Antibody recognition of a bacterial tRNA-binding domain

The target is the tRNA-binding domain of the phenylalanine–tRNA ligase beta subunit from Burkholderia pseudomallei. The site combines hydrophobic strand residues, exposed backbone and charged loops.

Target sequence: APPTEKIVVGRVLEVVKHPDADKLNVCQVDAGTGATLQIVCGAPNVAPGIKVPVALVGAKLPPAEEGGAPFAIKLSKLRGVESQGMLCSARELKLSEDHSGLMILPEGTPVGQDIR

Starting antibody Fv: VH: EVQLVESGGGLVQPGGSLRLSCAASGFTSSGYNMNWVRQAPGKGLEWVGEILHRMLWYTTHYAESVKGRFTISRDDSKNSLYLQMNSLKTEDTAVYYCAREIQEEDDDGIVSSGFDPWGQGTTVTVSS VL: DIVMTQTPLSLSVTPGQPASISCKSSQSFVSKDKIKYINWVLQKPGQSPQRLIYEVSKRASGVPDRFSGSGSGTDFTLKISRVEAEDVGVYYCMQLLSPITFGQGTKLEIK

Backbone model:
Amino acid sequence: APPTEKIVVGRVLEVVKHPDADKLNVCQVDAGTGATLQIVCGAPNVAPGIKVPVALVGAKLPPAEEGGAPFAIKLSKLRGVESQGMLCSARELKLSEDHSGLMILPEGTPVGQDIR
Amino acid sequence: EVQLVESGGGLVQPGGSLRLSCAASGFTSSGYNMNWVRQAPGKGLEWVGEILHRMLWYTTHYAESVKGRFTISRDDSKNSLYLQMNSLKTEDTAVYYCAREIQEEDDDGIVSSGFDPWGQGTTVTVSS
Amino acid sequence: DIVMTQTPLSLSVTPGQPASISCKSSQSFVSKDKIKYINWVLQKPGQSPQRLIYEVSKRASGVPDRFSGSGSGTDFTLKISRVEAEDVGVYYCMQLLSPITFGQGTKLEIK
């Protein structure tokens, strides 16, 4: 399979509760794209200041279903709040089986760096 | 053909547990939020809960009447949705439907546009 | 929770006559983004519910043009211009924000 493009290191700048879905957070993320991204996230460990893999709009992730096509990351909206990507776990990237939370990257990892 | 088929309903005593399944076909479930809705005999529709799609971390939300007792899960590798019901009460007696939350694209972007399809339902009876 | 209140709860209509069902929400849907989460669902006798109207006024595939939806703010209306025998069932309004809630339903019967 081709390398996963458009998955980069991002830093979570701000986390606020989704106004209409109380287990979701609306995050402002610096992914080195020149503009802050808004991303809706349900991960239990999201917090300001962490660095995480960010799948940008247009990225493709491994399919969840057997034999399926790659899962495309699209601009989406949940209950009136726009989301410009996905914050990822290690499992989403096929780096481990861990999907208990976001993959926390070392503090020194450059924002915007291609994750692989 | 896009279909949802529920199974696992039956008779159970108060305090018991039951697990419902919903098998999806004709679409890739990982891209869609999924919902459970119930209908008590002679009554209207009552939302039970949701499980959001992959980009939203499979986050779940529940109606207050079932919170802490019911758990929704999904297995996208099997195109399946589940409802684990614990500590059942007589007021949980109902037909339980699963439903796909569909989205439409319009001039203002992508908008959740209701539930389509609904399954045929599976009956849960909680009685002594 | 946003409460959706339907009136009337029961409606008996002669075939060919119009019908109108009101749905009022306990909170206002003034934002353009939020108003789009108002839906109508039909449950025909012995059947599963089916999507009828989405985004306040848009008909689902296969729904005849005698059905129309309208509204804003807290007030939403479903109209049937000429009721036919196949229209019998229970009509529910619903909102998809958080948590998802339904109106009580309006039973439509033919005289």

Antibody residues are marked HC (heavy chain) or LC (light chain) and numbered sequentially along each chain; unmarked residues belong to the target. Initially, CDR-H2 lies against Leu24, Gly42, Phe71 and Met86, while the light chain meets Lys77 and Arg79. All structures and outcomes are computed rather than measured, so every effect on binding is a prediction.

1. Predicted affinity following HC p.Arg54Ile, HC p.Trp57Asn and LC p.Ser98Ile turns out far lower than at the start. HC Ile54 cannot keep the salt bridge to Glu92, and LC Ile98 loses a hydrogen bond to Asp20. HC Asn57 bonds to the Gly42 and Ala43 backbone but gives up the indole's broad packing. No single loss can be blamed, and the starting design stays.

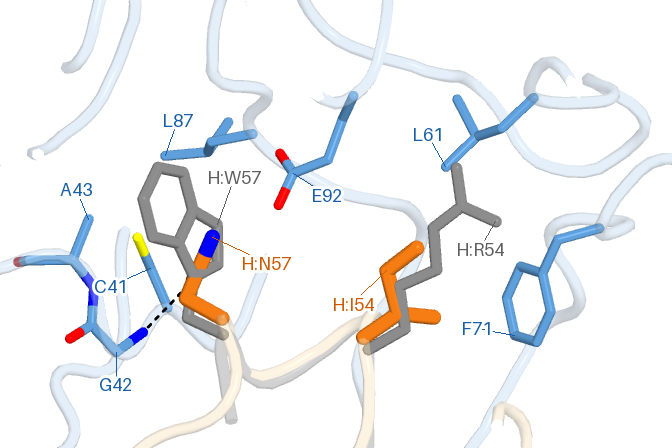
HC p.Trp57Asn and HC p.Arg54Ile, with old side chains gray, new ones orange, and target residues including Gly42, Ala43 and Glu92 blue. Only one of the repeated predictions is pictured each time, with dashes for its possible hydrogen bonds; some don't hold up in repeat predictions, and the text doesn't count them.

2. After HC p.Met55Ala, HC p.Trp57Asn and HC p.Ile110Val, the binder shows a slight predicted gain over the starting design. HC Ala55 lets go of Ile73 but keeps Phe71 and Met86, and HC Asn57 again trades packing for hydrogen bonds. Where isoleucine only grazed the target, HC Val110 rests on Lys74 and pairs its backbone with Leu75 and Lys77, while HC Asp108 gains a salt bridge to Lys77. These polar contacts may offset the lost bulk. All three mutations are carried forward.

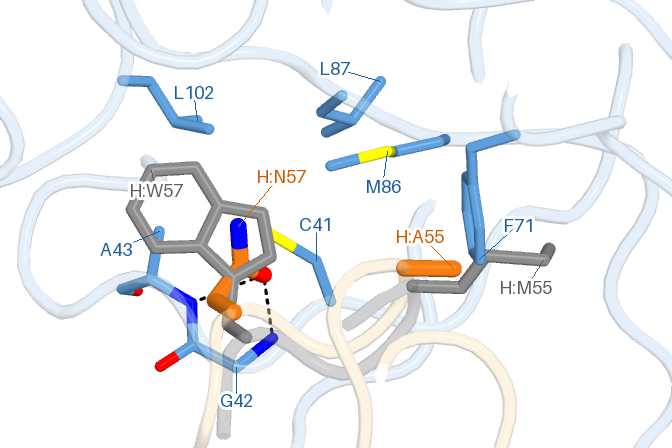
HC p.Trp57Asn and HC p.Met55Ala beside Gly42, Ala43, Phe71 and Met86.

3. With HC p.Arg54Ile, HC p.Glu104Leu and LC p.Ser98Ile in place, the binder is expected to bind about as before. HC Ile54 retains packing on Leu61, Phe71 and Glu92 without arginine's polar bonds. LC Ile98 settles against Arg79, perhaps compensating, and HC position 104 has no lasting contact either way. None is kept.

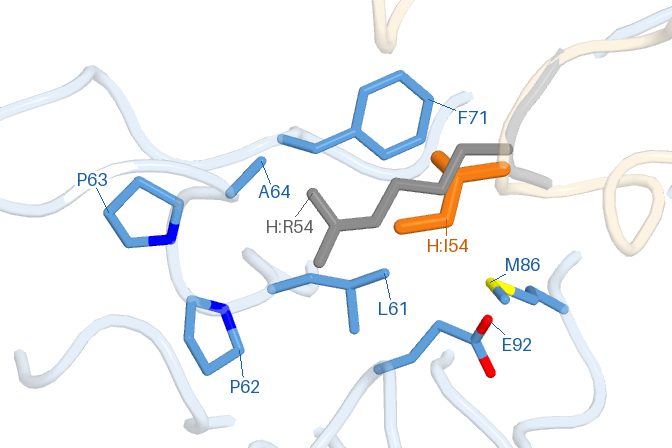
HC p.Arg54Ile among Leu61, Pro62, Phe71 and Glu92.

4. Computed affinity following HC p.Glu50Trp and HC p.Asn57Met is lower than that of the best design so far. HC Trp50 replaces a salt bridge to Arg79 with packing on Ala21 and Arg79. HC Met57 reaches Ser89 and Gly101 but drops the hydrogen bonds to Gly42 and Ala43. Nonpolar contact seems a poor substitute at one or both positions, and the pair is discarded.

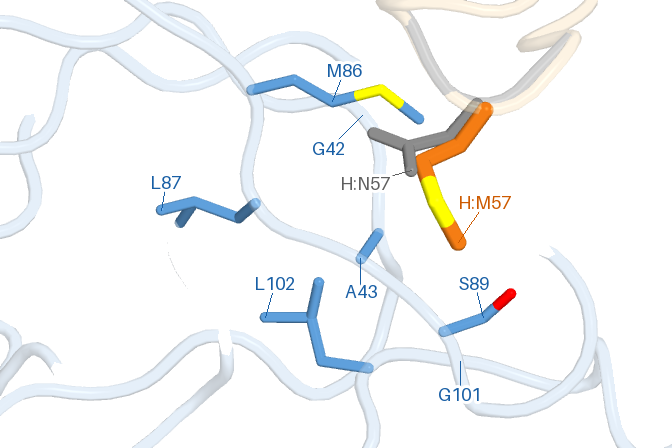
HC p.Asn57Met with Gly42, Ala43, Ser89 and Gly101.

5. After HC p.Ala55Met, HC p.Asn57Ser and LC p.Ser98Ile, the binder shows a predicted loss of affinity. HC Met55 recovers Ile73 and LC Ile98 meets Arg79, but HC Ser57 merely rests on Gly42, probably too short to reproduce the amide's hydrogen bonds. HC Val110 also loses its backbone bond to Leu75. The mutations are dropped.

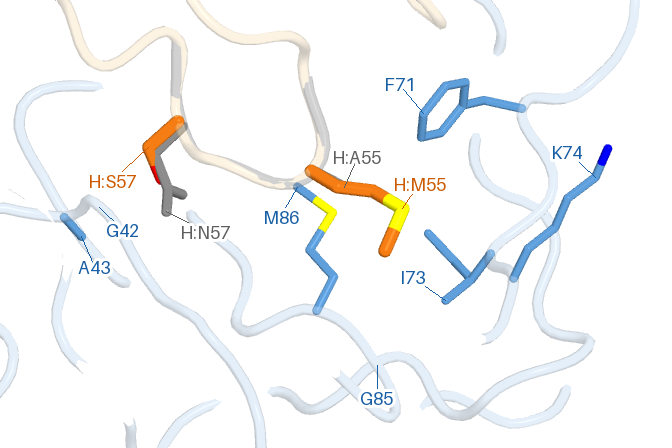
HC p.Ala55Met and HC p.Asn57Ser near Gly42, Phe71, Ile73 and Met86.

6. Once HC p.Tyr58Glu and HC p.Thr59Phe are introduced, the binder is expected to bind more loosely. HC Glu58 loses tyrosine's glancing contact with Arg91 and Glu92, and HC Phe59 keeps Leu24 but not Lys23. The antibody docks differently, possibly to accommodate the ring or the new charge. Neither mutation is kept.

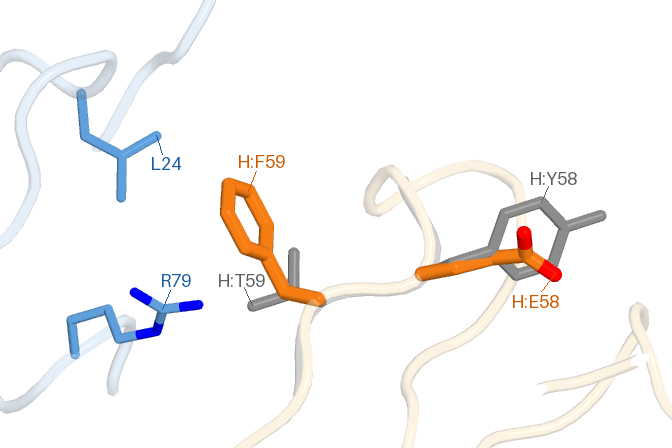
HC p.Thr59Phe and HC p.Tyr58Glu with Leu24 and Arg79, the earlier binder overlaid on the new pose.

7. Predicted affinity following HC p.Leu52Trp and LC p.Asp33Met turns out far lower. Beforehand, HC Leu52 lies against Leu24 and LC Asp33 pairs with Lys77. The variant has no reliable placement, so crowding by tryptophan and loss of the charge pair remain conjectures. Both are rejected.

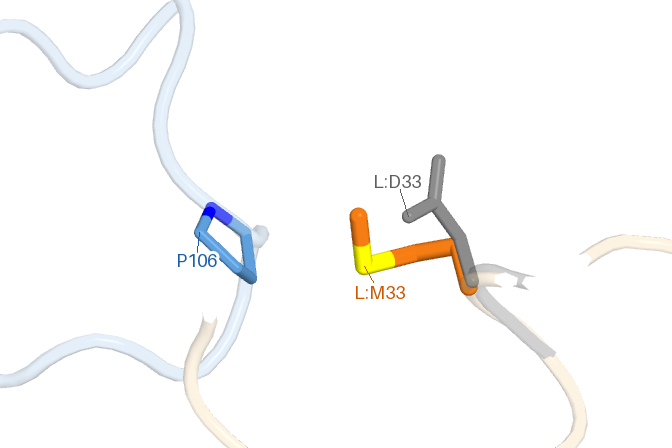
LC p.Asp33Met with Pro106, the earlier binder overlaid on the new pose.

8. After HC p.Thr59Ala and HC p.Glu101Gln, the binder shows a slight computed gain over the best design so far. HC Ala59 only brushes Lys23 and Leu24, where threonine packed, and HC Gln101 gives up a salt bridge to Arg79. Meanwhile HC Asn57 gains a hydrogen bond to the Leu87 backbone and HC His61 meets Ala21. The loop may seat better, though the contacts do not clearly explain the gain. Both mutations are carried forward.

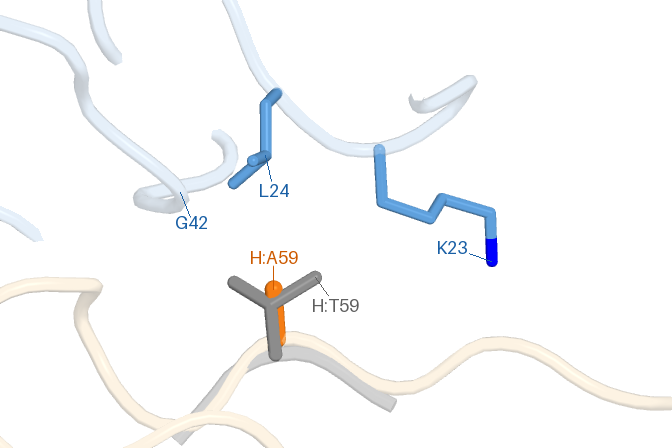
HC p.Thr59Ala beside Lys23, Leu24 and Gly42.

9. With HC p.Asp108Gln, HC p.Val110Met, LC p.Tyr37Phe and LC p.Ser98Tyr in place, modelled binding is about as before. HC Gln108 forfeits the Lys77 salt bridge and LC Phe37 the hydrogen bonds to Arg79 and Gly80, while LC Tyr98 adds packing on Asp22. HC Met110 preserves the backbone pairing, which evidently does not require valine. The set is not retained.

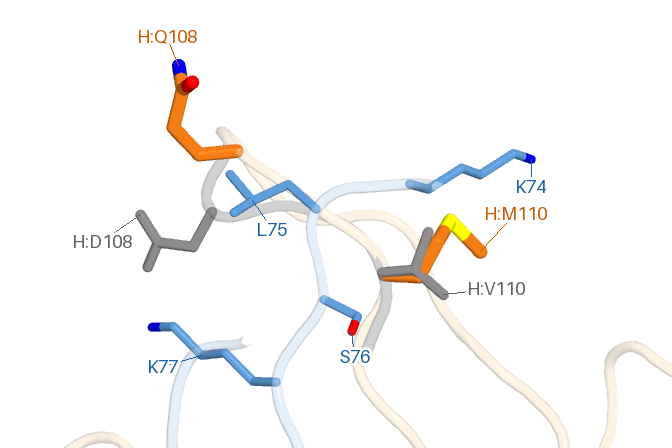
HC p.Val110Met and HC p.Asp108Gln along Lys74, Leu75, Ser76 and Lys77.

10. Predicted affinity following HC p.Ala55Met, HC p.Ala59Thr and HC p.Ser112Pro is far lower. Two alanines regain their original bulk, and proline replaces a serine that skims Lys77. Proline restricts the backbone and might distort CDR-H3, but no dependable complex emerges to show the cause. All three are dropped.

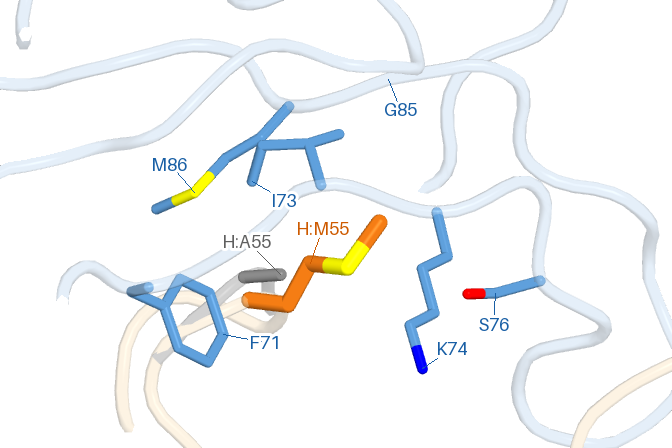
HC p.Ala55Met with Phe71, Ile73 and Met86.

11. After HC p.Ser30Phe, HC p.Gly109Trp and LC p.Asp33Thr, the prediction is a probable loss of affinity. HC Phe30 touches Phe71 as serine did, and HC Trp109 spreads over Leu75, Ser76, Lys77 and Glu82. However, Lys77 loses its salt bridges to both LC Asp33 and HC Asp108, which may outweigh the added packing. The best design so far stands.

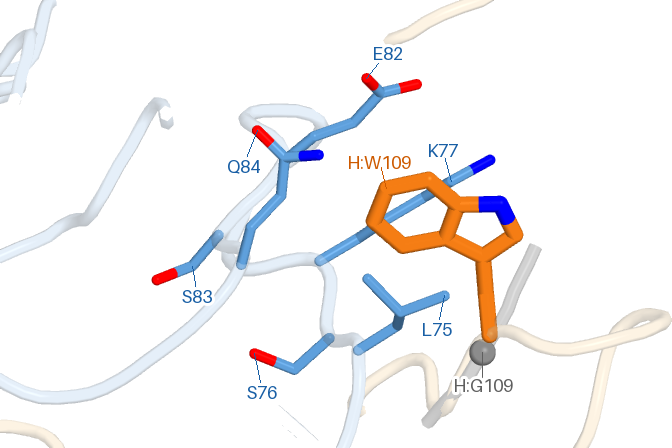
HC p.Gly109Trp beside Leu75, Ser76, Lys77 and Glu82.

12. Once HC p.Gly31Ile, HC p.Arg54Trp, HC p.Asn57Ile and LC p.Ser98Gln are introduced, the binder is expected to bind far more loosely. Its position is too uncertain to assign new contacts. Isoleucine lacks the amide that HC Asn57 offers Gly42 and Leu87, and two enlarged side chains may crowd Phe71. None is kept.

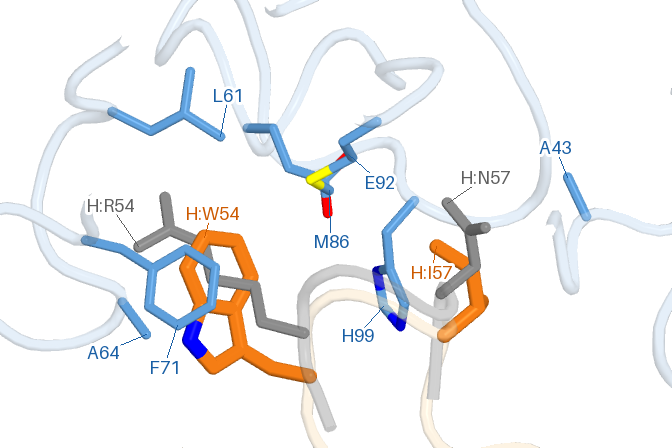
HC p.Arg54Trp and HC p.Asn57Ile with Ala43, Leu61, Phe71 and Glu92.

13. Computed affinity following HC p.Ser30Val, HC p.Leu56Ser and LC p.Asp33Glu turns out far lower, with no trustworthy docking to interpret. Serine is unlikely to replace the hydrophobic contact of HC Leu56 with Val40 and Leu78, although the changes facing Phe71 and Lys77 could also contribute. The set is discarded.

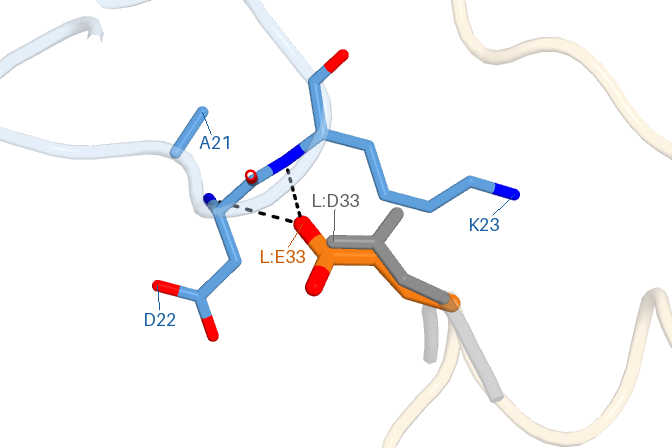
LC p.Asp33Glu with Ala21, Asp22 and Lys23, the earlier binder overlaid on the new pose.

14. After HC p.Arg54Ile, HC p.Asp106Thr, HC p.Val111Thr and LC p.Ser98Ile, the binder shows a predicted gain over the best design so far. HC Ile54 sheds the polar bonds to Pro62 and Glu92 but offers Leu61 and Phe71 a hydrophobic partner. LC Ile98 lies against Arg79, and HC His61 gains a hydrogen bond to Asp22. Both isoleucines appear without benefit in trials 1 and 3, so the gain may depend on earlier mutations or on the threonines, which scarcely meet the target. All four are carried forward.

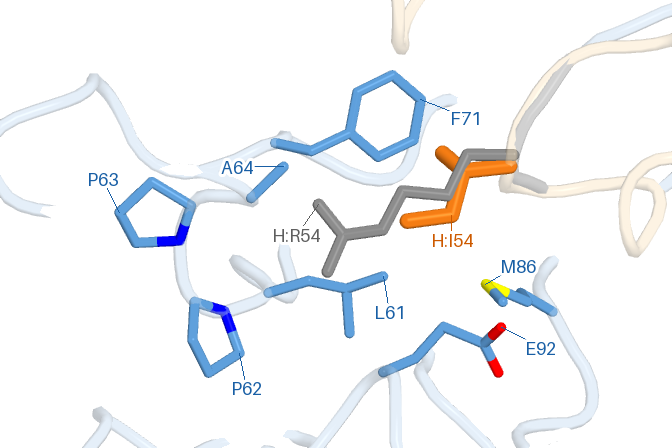
HC p.Arg54Ile with Leu61, Pro62, Phe71 and Glu92.

15. With HC p.Ala55Met, HC p.Asn57Trp and HC p.Val110Ile in place, modelled binding is far looser. In this reversal of trial 2, HC Trp57 covers more surface but loses the hydrogen bonds to Gly42 and Ala43. HC Met55 swaps Met86 for Ile73, while HC Ile110 keeps valine's contacts. HC Ile54 parts from Leu61 and Glu92, suggesting that the bulk displaces CDR-H2. The reversal is rejected.

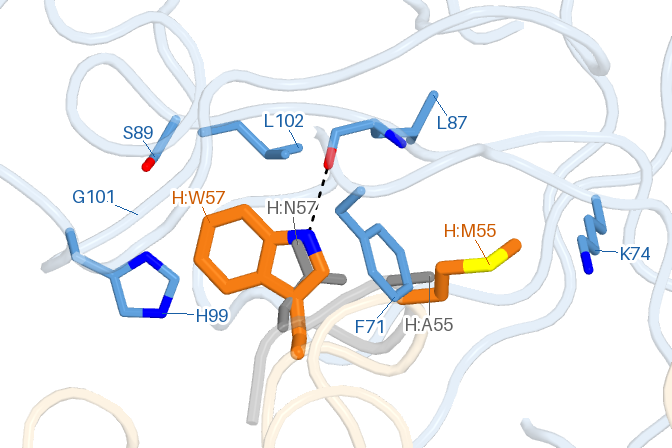
HC p.Asn57Trp and HC p.Ala55Met among Phe71, Leu87, His99 and Leu102.

16. Predicted affinity following HC p.Ile54Arg, HC p.Asn57Ser, LC p.Val30Leu and LC p.Ser31Thr is lower. HC Arg54 restores the bonds to Pro62 and Glu92, but HC Ser57 loses those to Gly42, Ala43 and Leu87. Neither light-chain position holds the target. As in trial 5, the missing amide is a plausible cause, and nothing is kept.

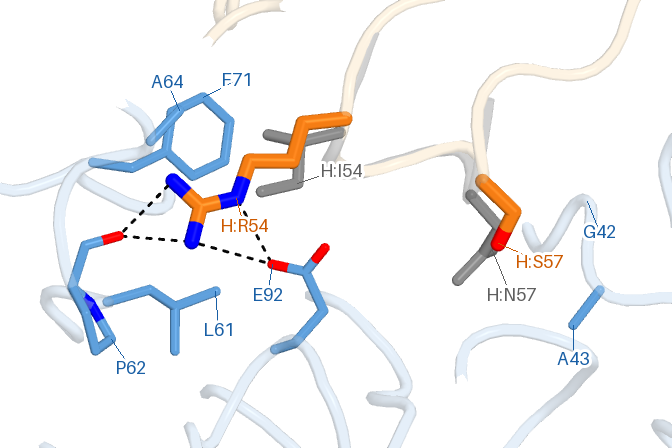
HC p.Ile54Arg and HC p.Asn57Ser near Gly42, Ala43, Pro62 and Glu92.

17. After HC p.Asn33Phe, HC p.Glu104Leu and LC p.Ile35Thr, computed affinity roughly matches the best design so far. HC Phe33 makes a new contact with Leu78, while the other two positions stay off the interface. Lost hydrogen bonds from HC His61 to Asp22 and from LC Tyr37 to Arg79 may cancel any benefit. The mutations are left out.

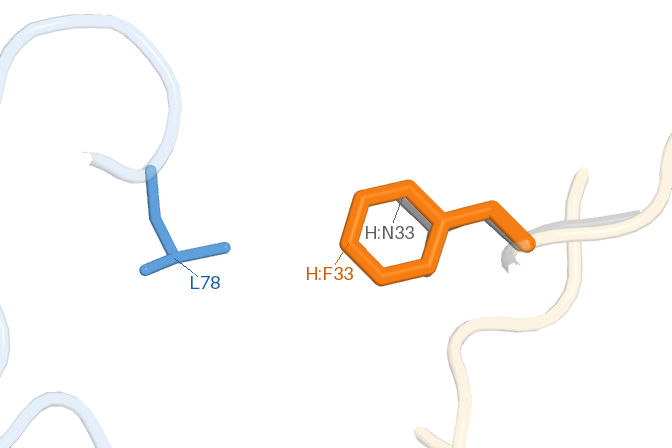
HC p.Asn33Phe beside Leu78.

The best design overall comes from trial 14 and includes the mutations of trials 2 and 8. It is predicted to bind far better than the start, with a confidently modelled interface.

Final sequence: VH: EVQLVESGGGLVQPGGSLRLSCAASGFTSSGYNMNWVRQAPGKGLEWVGEILHIALNYATHYAESVKGRFTISRDDSKNSLYLQMNSLKTEDTAVYYCARQIQEETDDGVTSSGFDPWGQGTTVTVSS VL: DIVMTQTPLSLSVTPGQPASISCKSSQSFVSKDKIKYINWVLQKPGQSPQRLIYEVSKRASGVPDRFSGSGSGTDFTLKISRVEAEDVGVYYCMQLLIPITFGQGTKLEIK

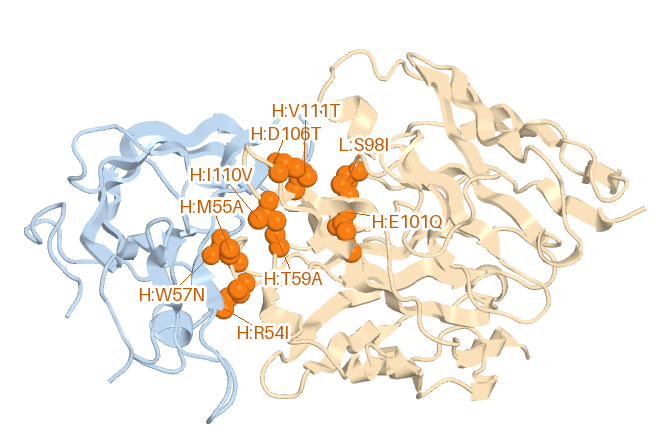
The final complex, with the target pale blue, the binder pale orange and side chains that differ from the start as orange spheres.

The predictions favor a compact CDR-H2 that matches exposed backbone with hydrogen bonds and hydrophobic patches with modest aliphatic side chains. HC Asn57 bonds to Gly42, Ala43 and Leu87; HC Ile54 and HC Ala55 cover Leu61, Phe71 and Met86; and HC Leu52 and HC Leu56 meet Leu24, Val40 and Leu78. Nearby, HC His61 supplies hydrogen bonds to Asp22 and Lys23.

Along the target's basic stretch, they favor acidic partners: HC Glu105 for Lys74, LC Asp33 for Lys77 and HC Glu50 for Arg79. Backbone pairing at HC position 110 and packing by LC Ile98 complete this edge. Not every salt bridge is needed, since those of HC Arg54 and HC Glu101 are given up along the way.

The predictions disfavor sets that replace HC Asn57, put large side chains at HC positions 50, 52, 55 or 59, make HC Leu56 polar, remove the acid at LC position 33, or place proline at HC position 112. Because every trial combines mutations, these preferences are inferences that may depend on the surrounding sequence.